Designing a minibinder against an Actinomycetes SMI1/KNR4 family protein

The chemical problem at this site on the SMI1/KNR4 family protein was its mix of charge and grease. One target helix displayed arginines and glutamates among isoleucine and methionine side chains, with aromatic rings close by. A binder had to cover nonpolar surface while accommodating charged groups that would cost energy to strip of water. All the structures and binding effects described here came from computation, and none is an experimental finding.

Target sequence: MTASPGDGAELVRAIFAGAVEAGLRAESVRGASDAEIDAMAEDQRARAVPAAAREVLRLIGTTHGLWLPGSSLGVDAVRGEAKNHAAATANAQNAELSDVDGALVLAAHGGYTYHVVDGAEADQDDPQVWLLTEDEPARVAWPSVSAWFKAITPDVERYRERLEIMRETGSDFLPPWAQDLVVGG

Starting binder, 65 residues: MTEEKKLKVVDEFLKEQLEILPKPLKGEKTDEEFMEEFEKMSLTEKVKYLDELEKATNKYGEENR

A model of the two together, with the target as the first chain:
């Protein structure tokens, strides 16, 4: 399977538009500026920012809403410290990344899992994404950044169904993400 | 929604929650063990379980940034 140059950003935008059409409240997320994205990459010492990853950050890079709720994602949360931890994880397990030092961390999770673009591939349009986990061998988990974005995109209808079920069973929990859905009506 | 559909929805949410559940909150329990226990619960019990698991995950994240 081969993606054309420039397709990654288009795929990311289409995935995002689909979530909004399905009922994600557009104001639940906030994109980052190119300057903020560049500062994040510089702080991580990343070799480059793939076009697909830049588009993700332009869409949700300061507030990521339902994309990986509870995880670190975005230009403020995923900085040099997250990169240092991801690099240490990769080095400790002799991960097969070609350029750990130049890698770009897209997301950090629980202090032990990282979603990473190999520095050697960072100048590609829509490169593969590695999963680095302390207790598992590192592996390519997604064939592209756009595929990664699709995989972590919330299924908005399923979230609405969960709220309905919570209401029916008398749950008194108000999850933070409830406000991220368009109120029907 | 049918009762069968409601159970499927909450099962899928547990699977997703387990993917992001910090290791200290999992302890020695495998994802299969979580699902096995969950399968035995009523719908109301499942929702309460998910609510508590999400609360714990959020609290862990706030404390560990």
């Amino acid at each position: 399977m081969t993606a054309s140059p420039g397709d990654g950003a288009e795929l990311v935008r289409a995935i995002f538009a689909g979530a909004v059409e399905a009922g994600l409240r557009a104001e639940s997320v906030r994109g980052a500026s190119d300057a903020e994205i560049d500062a994040m990459a510089e702080d991580q010492r990343a070799r480059a920012v793939p076009a697909a990853a830049r588009e993700v950050l332009r869409l949700i890079g300061t507030t990521h809403g339902l994309w990986l709720p509870g995880s670190s994602l975005g230009v403020d949360a995923v900085r040099g410290e997250a990169k240092n931890h991801a690099a240490a994880t990769a080095n400790a397990q002799n991960a097969e990344l070609s350029d750990v030092d130049g890698a770009l961390v897209l997301a950090a999770h629980g202090g032990y899992t990282y979603h990473v673009v190999d520095g050697a591939e960072a100048d590609q349009d829509d490169p593969q994404v590695w999963l680095l986990t302390e207790d598992e061998p590192a592996r390519v988990a997604w064939p592209s950044v756009s595929a990664w974005f699709k995989a972590i995109t919330p299924d908005v209808e399923r979230y609405r169904e969960r709220l309905e079920i919570m209401r029916e069973t008398g749950s008194d929990f108000l999850p933070p993400w409830a406000q991220d859905l368009v109120v029907g009506g | 929604m049918t009762e069968e559909k409601k159970l499927k929805v909450v099962d899928e949410f547990l699977k997703e929650q387990l993917e992001i559940l910090p290791k200290p909150l999992k302890g020695e329990k495998t994802d299969e063990e979580f699902m096995e226990e969950f399968e035995k619960m009523s719908l109301t019990e499942k929702v309460k379980y998910l609510d508590e698991l999400e609360k714990a995950t959020n609290k862990y994240g706030e404390e560990n940034r």

Every residue numbered above 65 below belongs to the target, and all others to the binder. At the start, the binder's first helix laid Val9 and Val10 against Ile165, and Phe13 against Arg158, Tyr159 and Arg162. Its third helix put Val47 on Met166 and Thr169, with Asp51 and Glu54 both salt-bridged to Arg162. Each mutant was compared with the parent sequence, meaning the best design up to that point.

Met1→Glu/Leu50→Ile/Arg65→Gln ranked lower than the starting design. At the binder's N-terminus, Met1 had rested on Glu161, Glu164 and Ile165, whereas glutamate found no lasting contact, plausibly because two of those neighbours shared its charge. In the third helix, Ile50 only grazed Arg162, which leucine had packed against. Position 65 was off the interface with either residue. Either lost contact could have mattered, and the swaps were not carried forward.

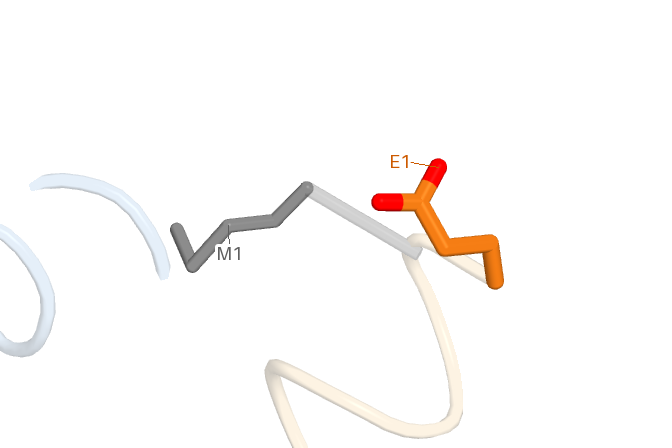
Met1→Glu with the old binder laid onto the new pose, the old side chain gray and the new one orange; target residues are blue in these close-ups, though none is near enough to appear here. Dashes in these pictures mark polar contacts in a single prediction; the text follows the consensus of the predictions, so the two can differ.

With Glu16→Ala/Leu50→Val/Glu54→Ser, predicted binding was much weaker. Ala16 gave up a salt bridge to Arg158, and Val50 hardly reached Arg162. Serine was too short to replace Glu54, which had paired with Arg162, packed on Phe173 and hydrogen-bonded to Trp177. Asp51 also lost its hydrogen bond to Ser171. Taking acidic partners away from both arginines probably hurt, and a new contact between Tyr60 and Gly110 did not make up the loss.

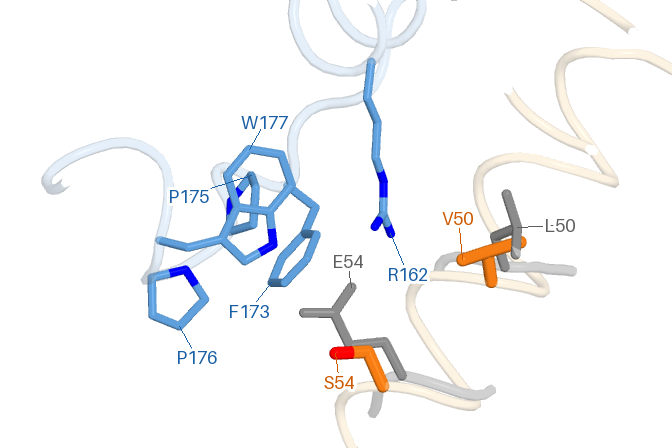
Glu54→Ser and Leu50→Val, with target Arg162, Phe173, Pro175, Pro176 and Trp177.

Glu19→Gly/Thr44→Ile/Val47→Ile scored below the parent sequence. Ile44 packed on Thr169, which threonine had only brushed, and Ile47 sat on Ile165 and Met166 where valine had sat on Met166 and Thr169. Pro22 and Tyr60 picked up contacts with His109 and Gly110, while Gly19 lost only a faint touch on His109. These contacts did not explain the drop, although glycine may have destabilised the end of the first helix.

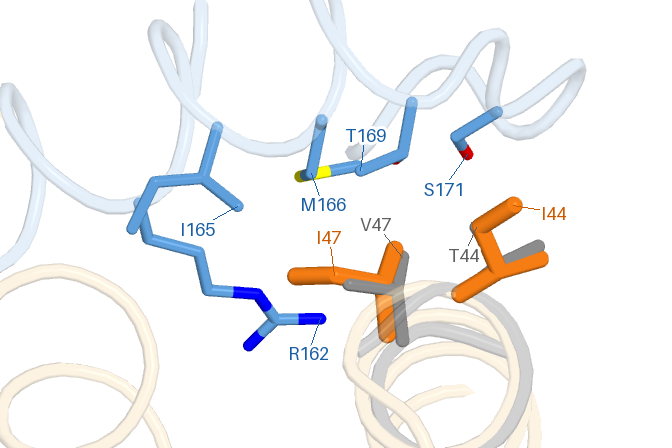
Val47→Ile and Thr44→Ile, with target Arg162, Ile165, Met166, Thr169 and Ser171.

Lys23→Trp/Val47→Asn was far inferior by the score. Lys23, in the loop after the first helix, had lain on Tyr112 and formed a salt bridge with Asp135; tryptophan lost the charge pair and scarcely met the ring. Asn47 hydrogen-bonded to Thr169 but gave up valine's packing, likely a poor trade beside a methionine. The binder also shifted on the target, gaining contacts around Ile20 and Leu21 while breaking the Lys5 salt bridge to Glu161.

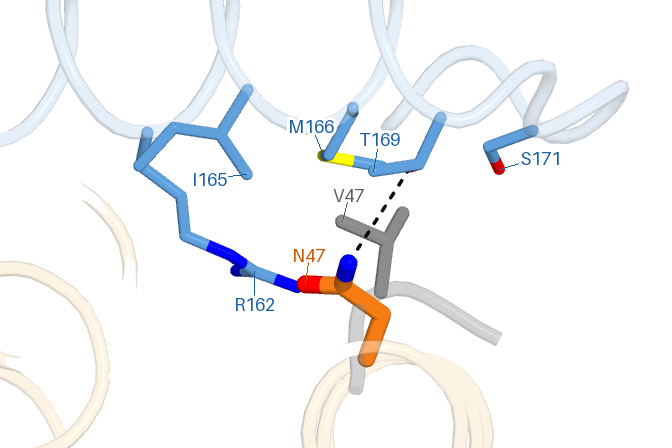
Val47→Asn, with target Arg162, Ile165, Met166, Thr169 and Ser171.

Gln17→Tyr/Val47→Ile/Gly61→Ile ranked higher and became the parent sequence. Ile47 again packed on Ile165 and Met166, a natural match for a slightly larger aliphatic side chain. Neither Tyr17 nor Ile61 held a steady target contact, though they may have helped the binder's own fold, particularly by removing a glycine from the third helix. Since Ile47 had also appeared in a lower-ranked mutant, the gain could not be assigned to it alone.

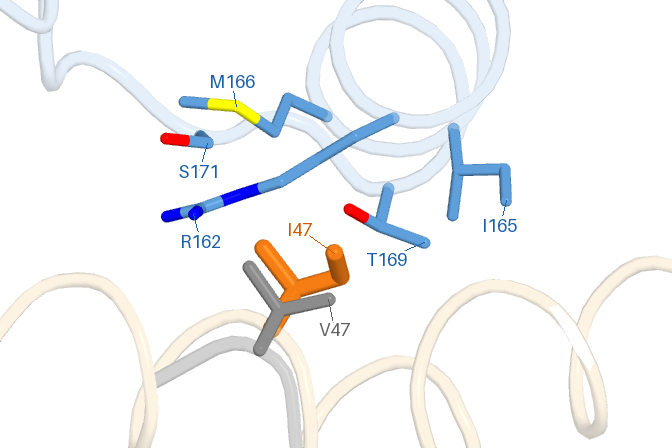
Val47→Ile, with target Arg162, Ile165, Met166, Thr169 and Ser171.

Predicted binding was weaker for Phe13→Trp/Thr44→Gly. Tryptophan kept all of phenylalanine's partners (Arg158, Tyr159 and Arg162) and also reached Trp177. However, the parent's packing of Glu12 on Arg158 and of Ile20 on Pro69 disappeared, so the larger ring may have nudged the first helix. Position 44 remained marginal to Thr169, but a glycine there could have loosened the third helix.

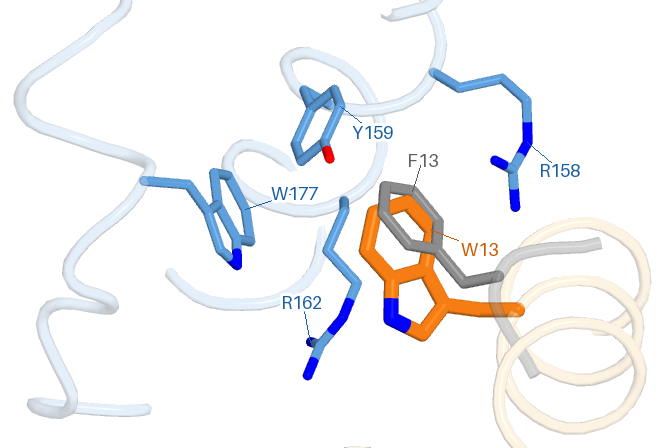
Phe13→Trp, with target Arg158, Tyr159, Arg162 and Trp177.

Val9→Ile/Asp51→Lys scored far below the parent sequence, and no reliable binding arrangement emerged from which to read new contacts. Val9 had packed on Glu161 and Ile165, while Asp51 had paired with Arg162, hydrogen-bonded to Ser171 and rested on Phe173. Putting a positive charge where that arginine's partner had been seemed a likelier cause than adding one methyl group at position 9.

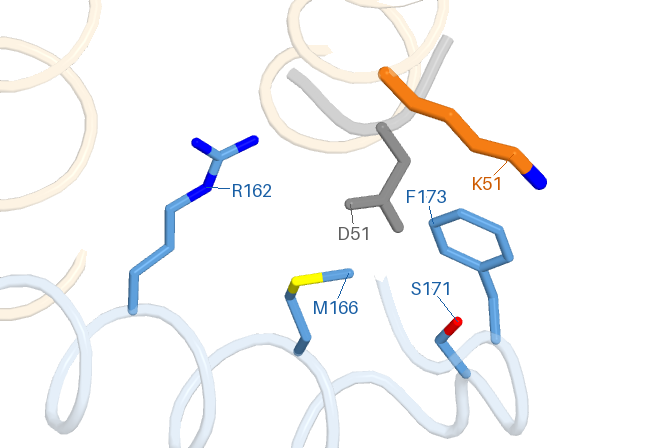
Asp51→Lys, with target Arg162, Met166, Ser171 and Phe173.

Asp51→Arg/Glu54→Ile also ranked much lower. Arg51 made plenty of contacts, hydrogen-bonding to Thr169 and the Met166 backbone and packing on Met166, Ser171 and Phe173. Ile54 kept the Phe173 contact but could not hydrogen-bond to Trp177. Both original salt bridges to Arg162 were gone; Glu16 paired with that arginine instead, and Phe13 came away from Arg158 and Tyr159. New contacts apparently could not substitute for the two acids.

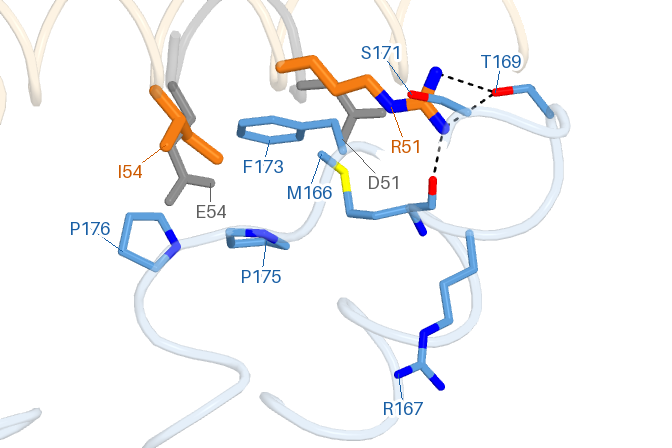
Asp51→Arg and Glu54→Ile, with target Met166, Arg167, Thr169, Ser171, Phe173, Pro175 and Pro176.

For Glu12→Phe/Asp51→Ser/Glu54→Lys, predicted binding was far weaker, and the model could not place the binder with any confidence. Glu12 had lain against Arg158 from the first helix. The other two swaps removed both acids facing Arg162 and replaced one with a like charge, which was the most plausible source of the damage.

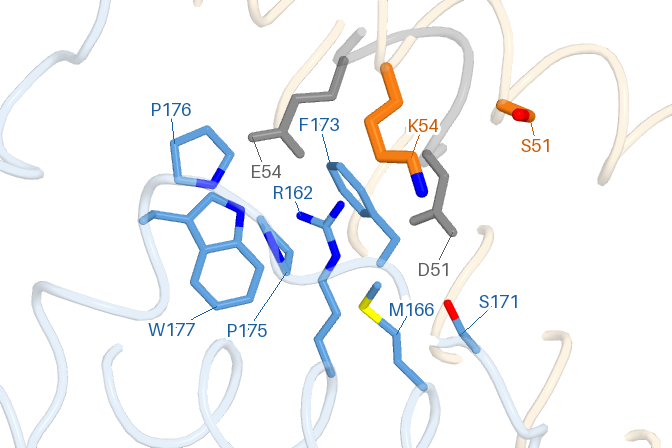
Glu54→Lys and Asp51→Ser, with target Arg162, Met166, Ser171, Phe173, Pro175, Pro176 and Trp177.

Asp51→Glu/Lys55→Arg was inferior by the score, despite preserving both charges. Glu51 still hydrogen-bonded to Ser171 and packed on Phe173, and it now touched Met166, but it no longer formed the salt bridge to Arg162. Arg55 lay on Phe173 as lysine had, while Glu54 slipped off that ring. This suggested that reach mattered along with charge, one extra methylene being enough to misplace the carboxylate.

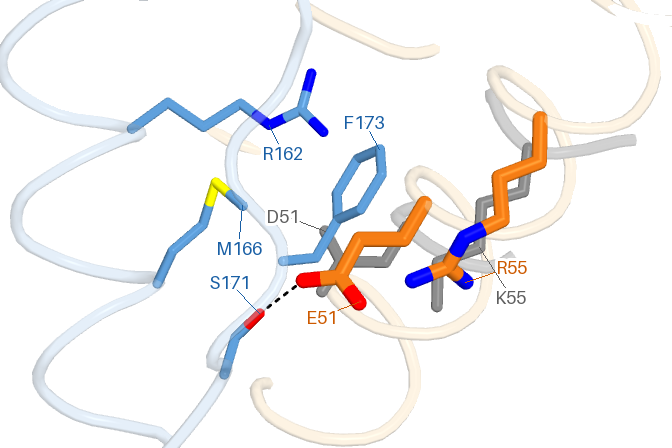
Asp51→Glu and Lys55→Arg, with target Arg162, Met166, Ser171 and Phe173.

Lys23→Glu/Ile47→Phe ranked far lower and yielded no trustworthy model of the complex. Lys23 had packed on Tyr112, and Ile47 on Ile165 and Met166. A rigid phenyl ring may have been too bulky between the two helices, or glutamate may have been unwelcome near Asp135, the lysine's partner in the starting design. The two possibilities could not be separated.

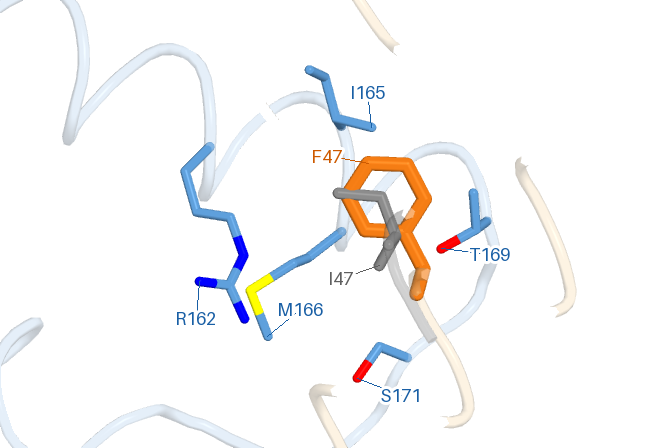
Ile47→Phe, with target Arg162, Ile165, Met166, Thr169 and Ser171.

Met1→His/Asp51→Leu/Lys55→Ile scored well below the parent sequence, a large loss. Leu51 found nonpolar company in Met166, Phe173 and Pro175, but could make neither the salt bridge to Arg162 nor the hydrogen bond to Ser171. Ile55 left Phe173 for a glancing touch on Pro176, and Glu54 lost the ring too. His1 only skimmed the glutamates that methionine had covered. Extra hydrophobic packing again seemed a poor replacement for aspartate's polar interactions.

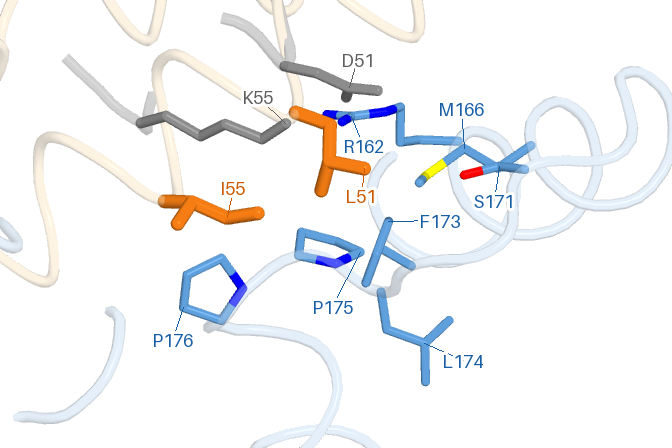
Asp51→Leu and Lys55→Ile, with target Arg162, Met166, Ser171, Phe173, Leu174, Pro175 and Pro176.

Val10→Tyr/Glu12→Asp gave stronger predicted binding, and both swaps joined the parent sequence. In the first helix, Val10 had reached only Ile165, whereas tyrosine covered Arg162 as well; aromatic rings often lie well against arginine. Asp12 stayed on Arg158, and Val9 gained contact with Arg162. In exchange, Leu43 let go of Ile165 and Thr169, and Ile47 moved from Met166 to Thr169. Better coverage of Arg162 was a reasonable explanation, though neither swap was tried alone.

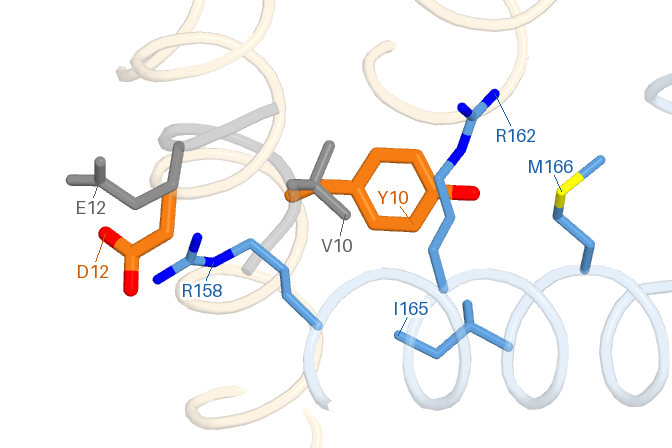
Val10→Tyr and Glu12→Asp, with target Arg158, Arg162, Ile165 and Met166.

Val9→Phe/Phe13→Glu ranked lower than this new parent. Phe9 touched the same Glu161, Arg162 and Ile165 as valine. Glu13 formed a salt bridge with Arg158 and stayed against Arg162, but lost Tyr159. The binder shifted, restoring contacts for Leu43 and Ile47 while pulling Tyr10 off Arg162 and Asp12 off Arg158. An acid next to an arginine was thus no guarantee of improvement, perhaps because this spot was better filled by a ring.

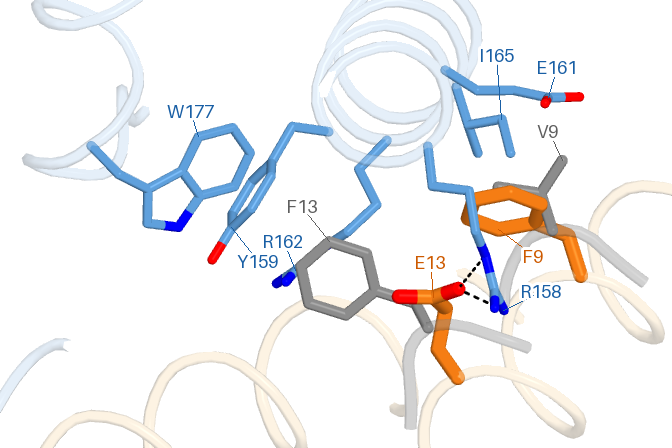
Val9→Phe and Phe13→Glu, with target Arg158, Tyr159, Glu161, Arg162, Ile165 and Trp177.

With Phe13→Tyr/Pro22→Gln, predicted binding was much weaker, and the binder settled into no dependable position. Phe13 had been nestled among Arg158, Tyr159 and Arg162, where an added hydroxyl might have lacked room or a partner. Pro22 had only brushed His109 and Tyr112, but its rigidity may have shaped the binder's loop. Without new contacts to inspect, both explanations remained guesses.

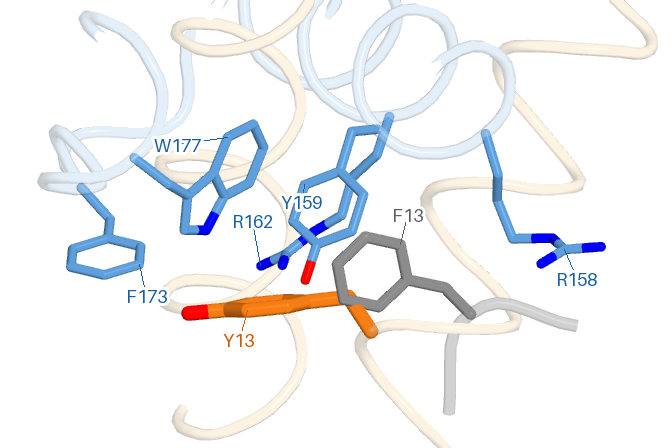
Phe13→Tyr with the mutant laid onto the earlier design's pose, alongside target Arg158, Tyr159, Arg162, Phe173 and Trp177.

The best design overall therefore carried Val10→Tyr/Glu12→Asp/Gln17→Tyr/Val47→Ile/Gly61→Ile. It ranked higher than the start and had a confidently predicted interface, in which Ile61 now packed on Gly70.

Final binder: MTEEKKLKVYDDFLKEYLEILPKPLKGEKTDEEFMEEFEKMSLTEKIKYLDELEKATNKYIEENR

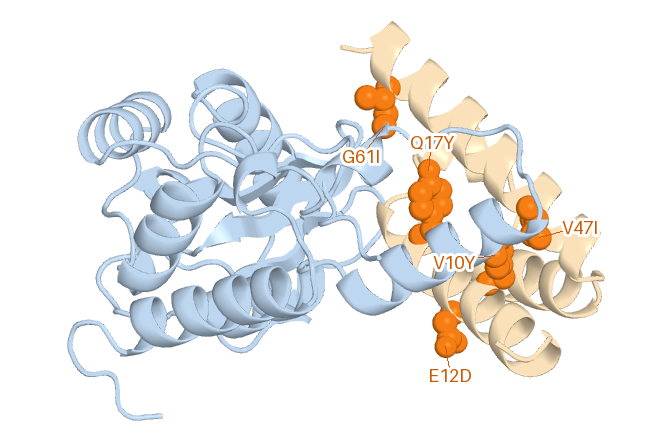
The whole final complex, with the target pale blue, the binder pale orange and the side chains that differ from the start as orange spheres.

Taken together, the predictions favored a binder built around the target's Arg162. Asp51 and Glu54 supplied its salt bridges, along with hydrogen bonds to Ser171 and Trp177, while Val9, Tyr10, Phe13 and Leu50 packed against it. They also favored a medium-sized aliphatic residue at 47 over the Ile165, Met166 and Thr169 patch, with Asp12 and Glu16 beside Arg158. Around the edges, the best design kept Met1 on Ile165, Lys5 and Lys6 paired with Glu161 and Glu168, Lys23 on Tyr112 and Lys55 on Phe173.

Because swaps always came in groups, the cautions rested on patterns. The predictions most consistently disfavored removing or reversing the charge at 51 or 54, and even the mutant with a longer acid at 51 fell behind. So did those replacing Phe13 or Lys23, putting a β-branched residue at 50, placing an amide or a ring at 47, or introducing glycine into a helix.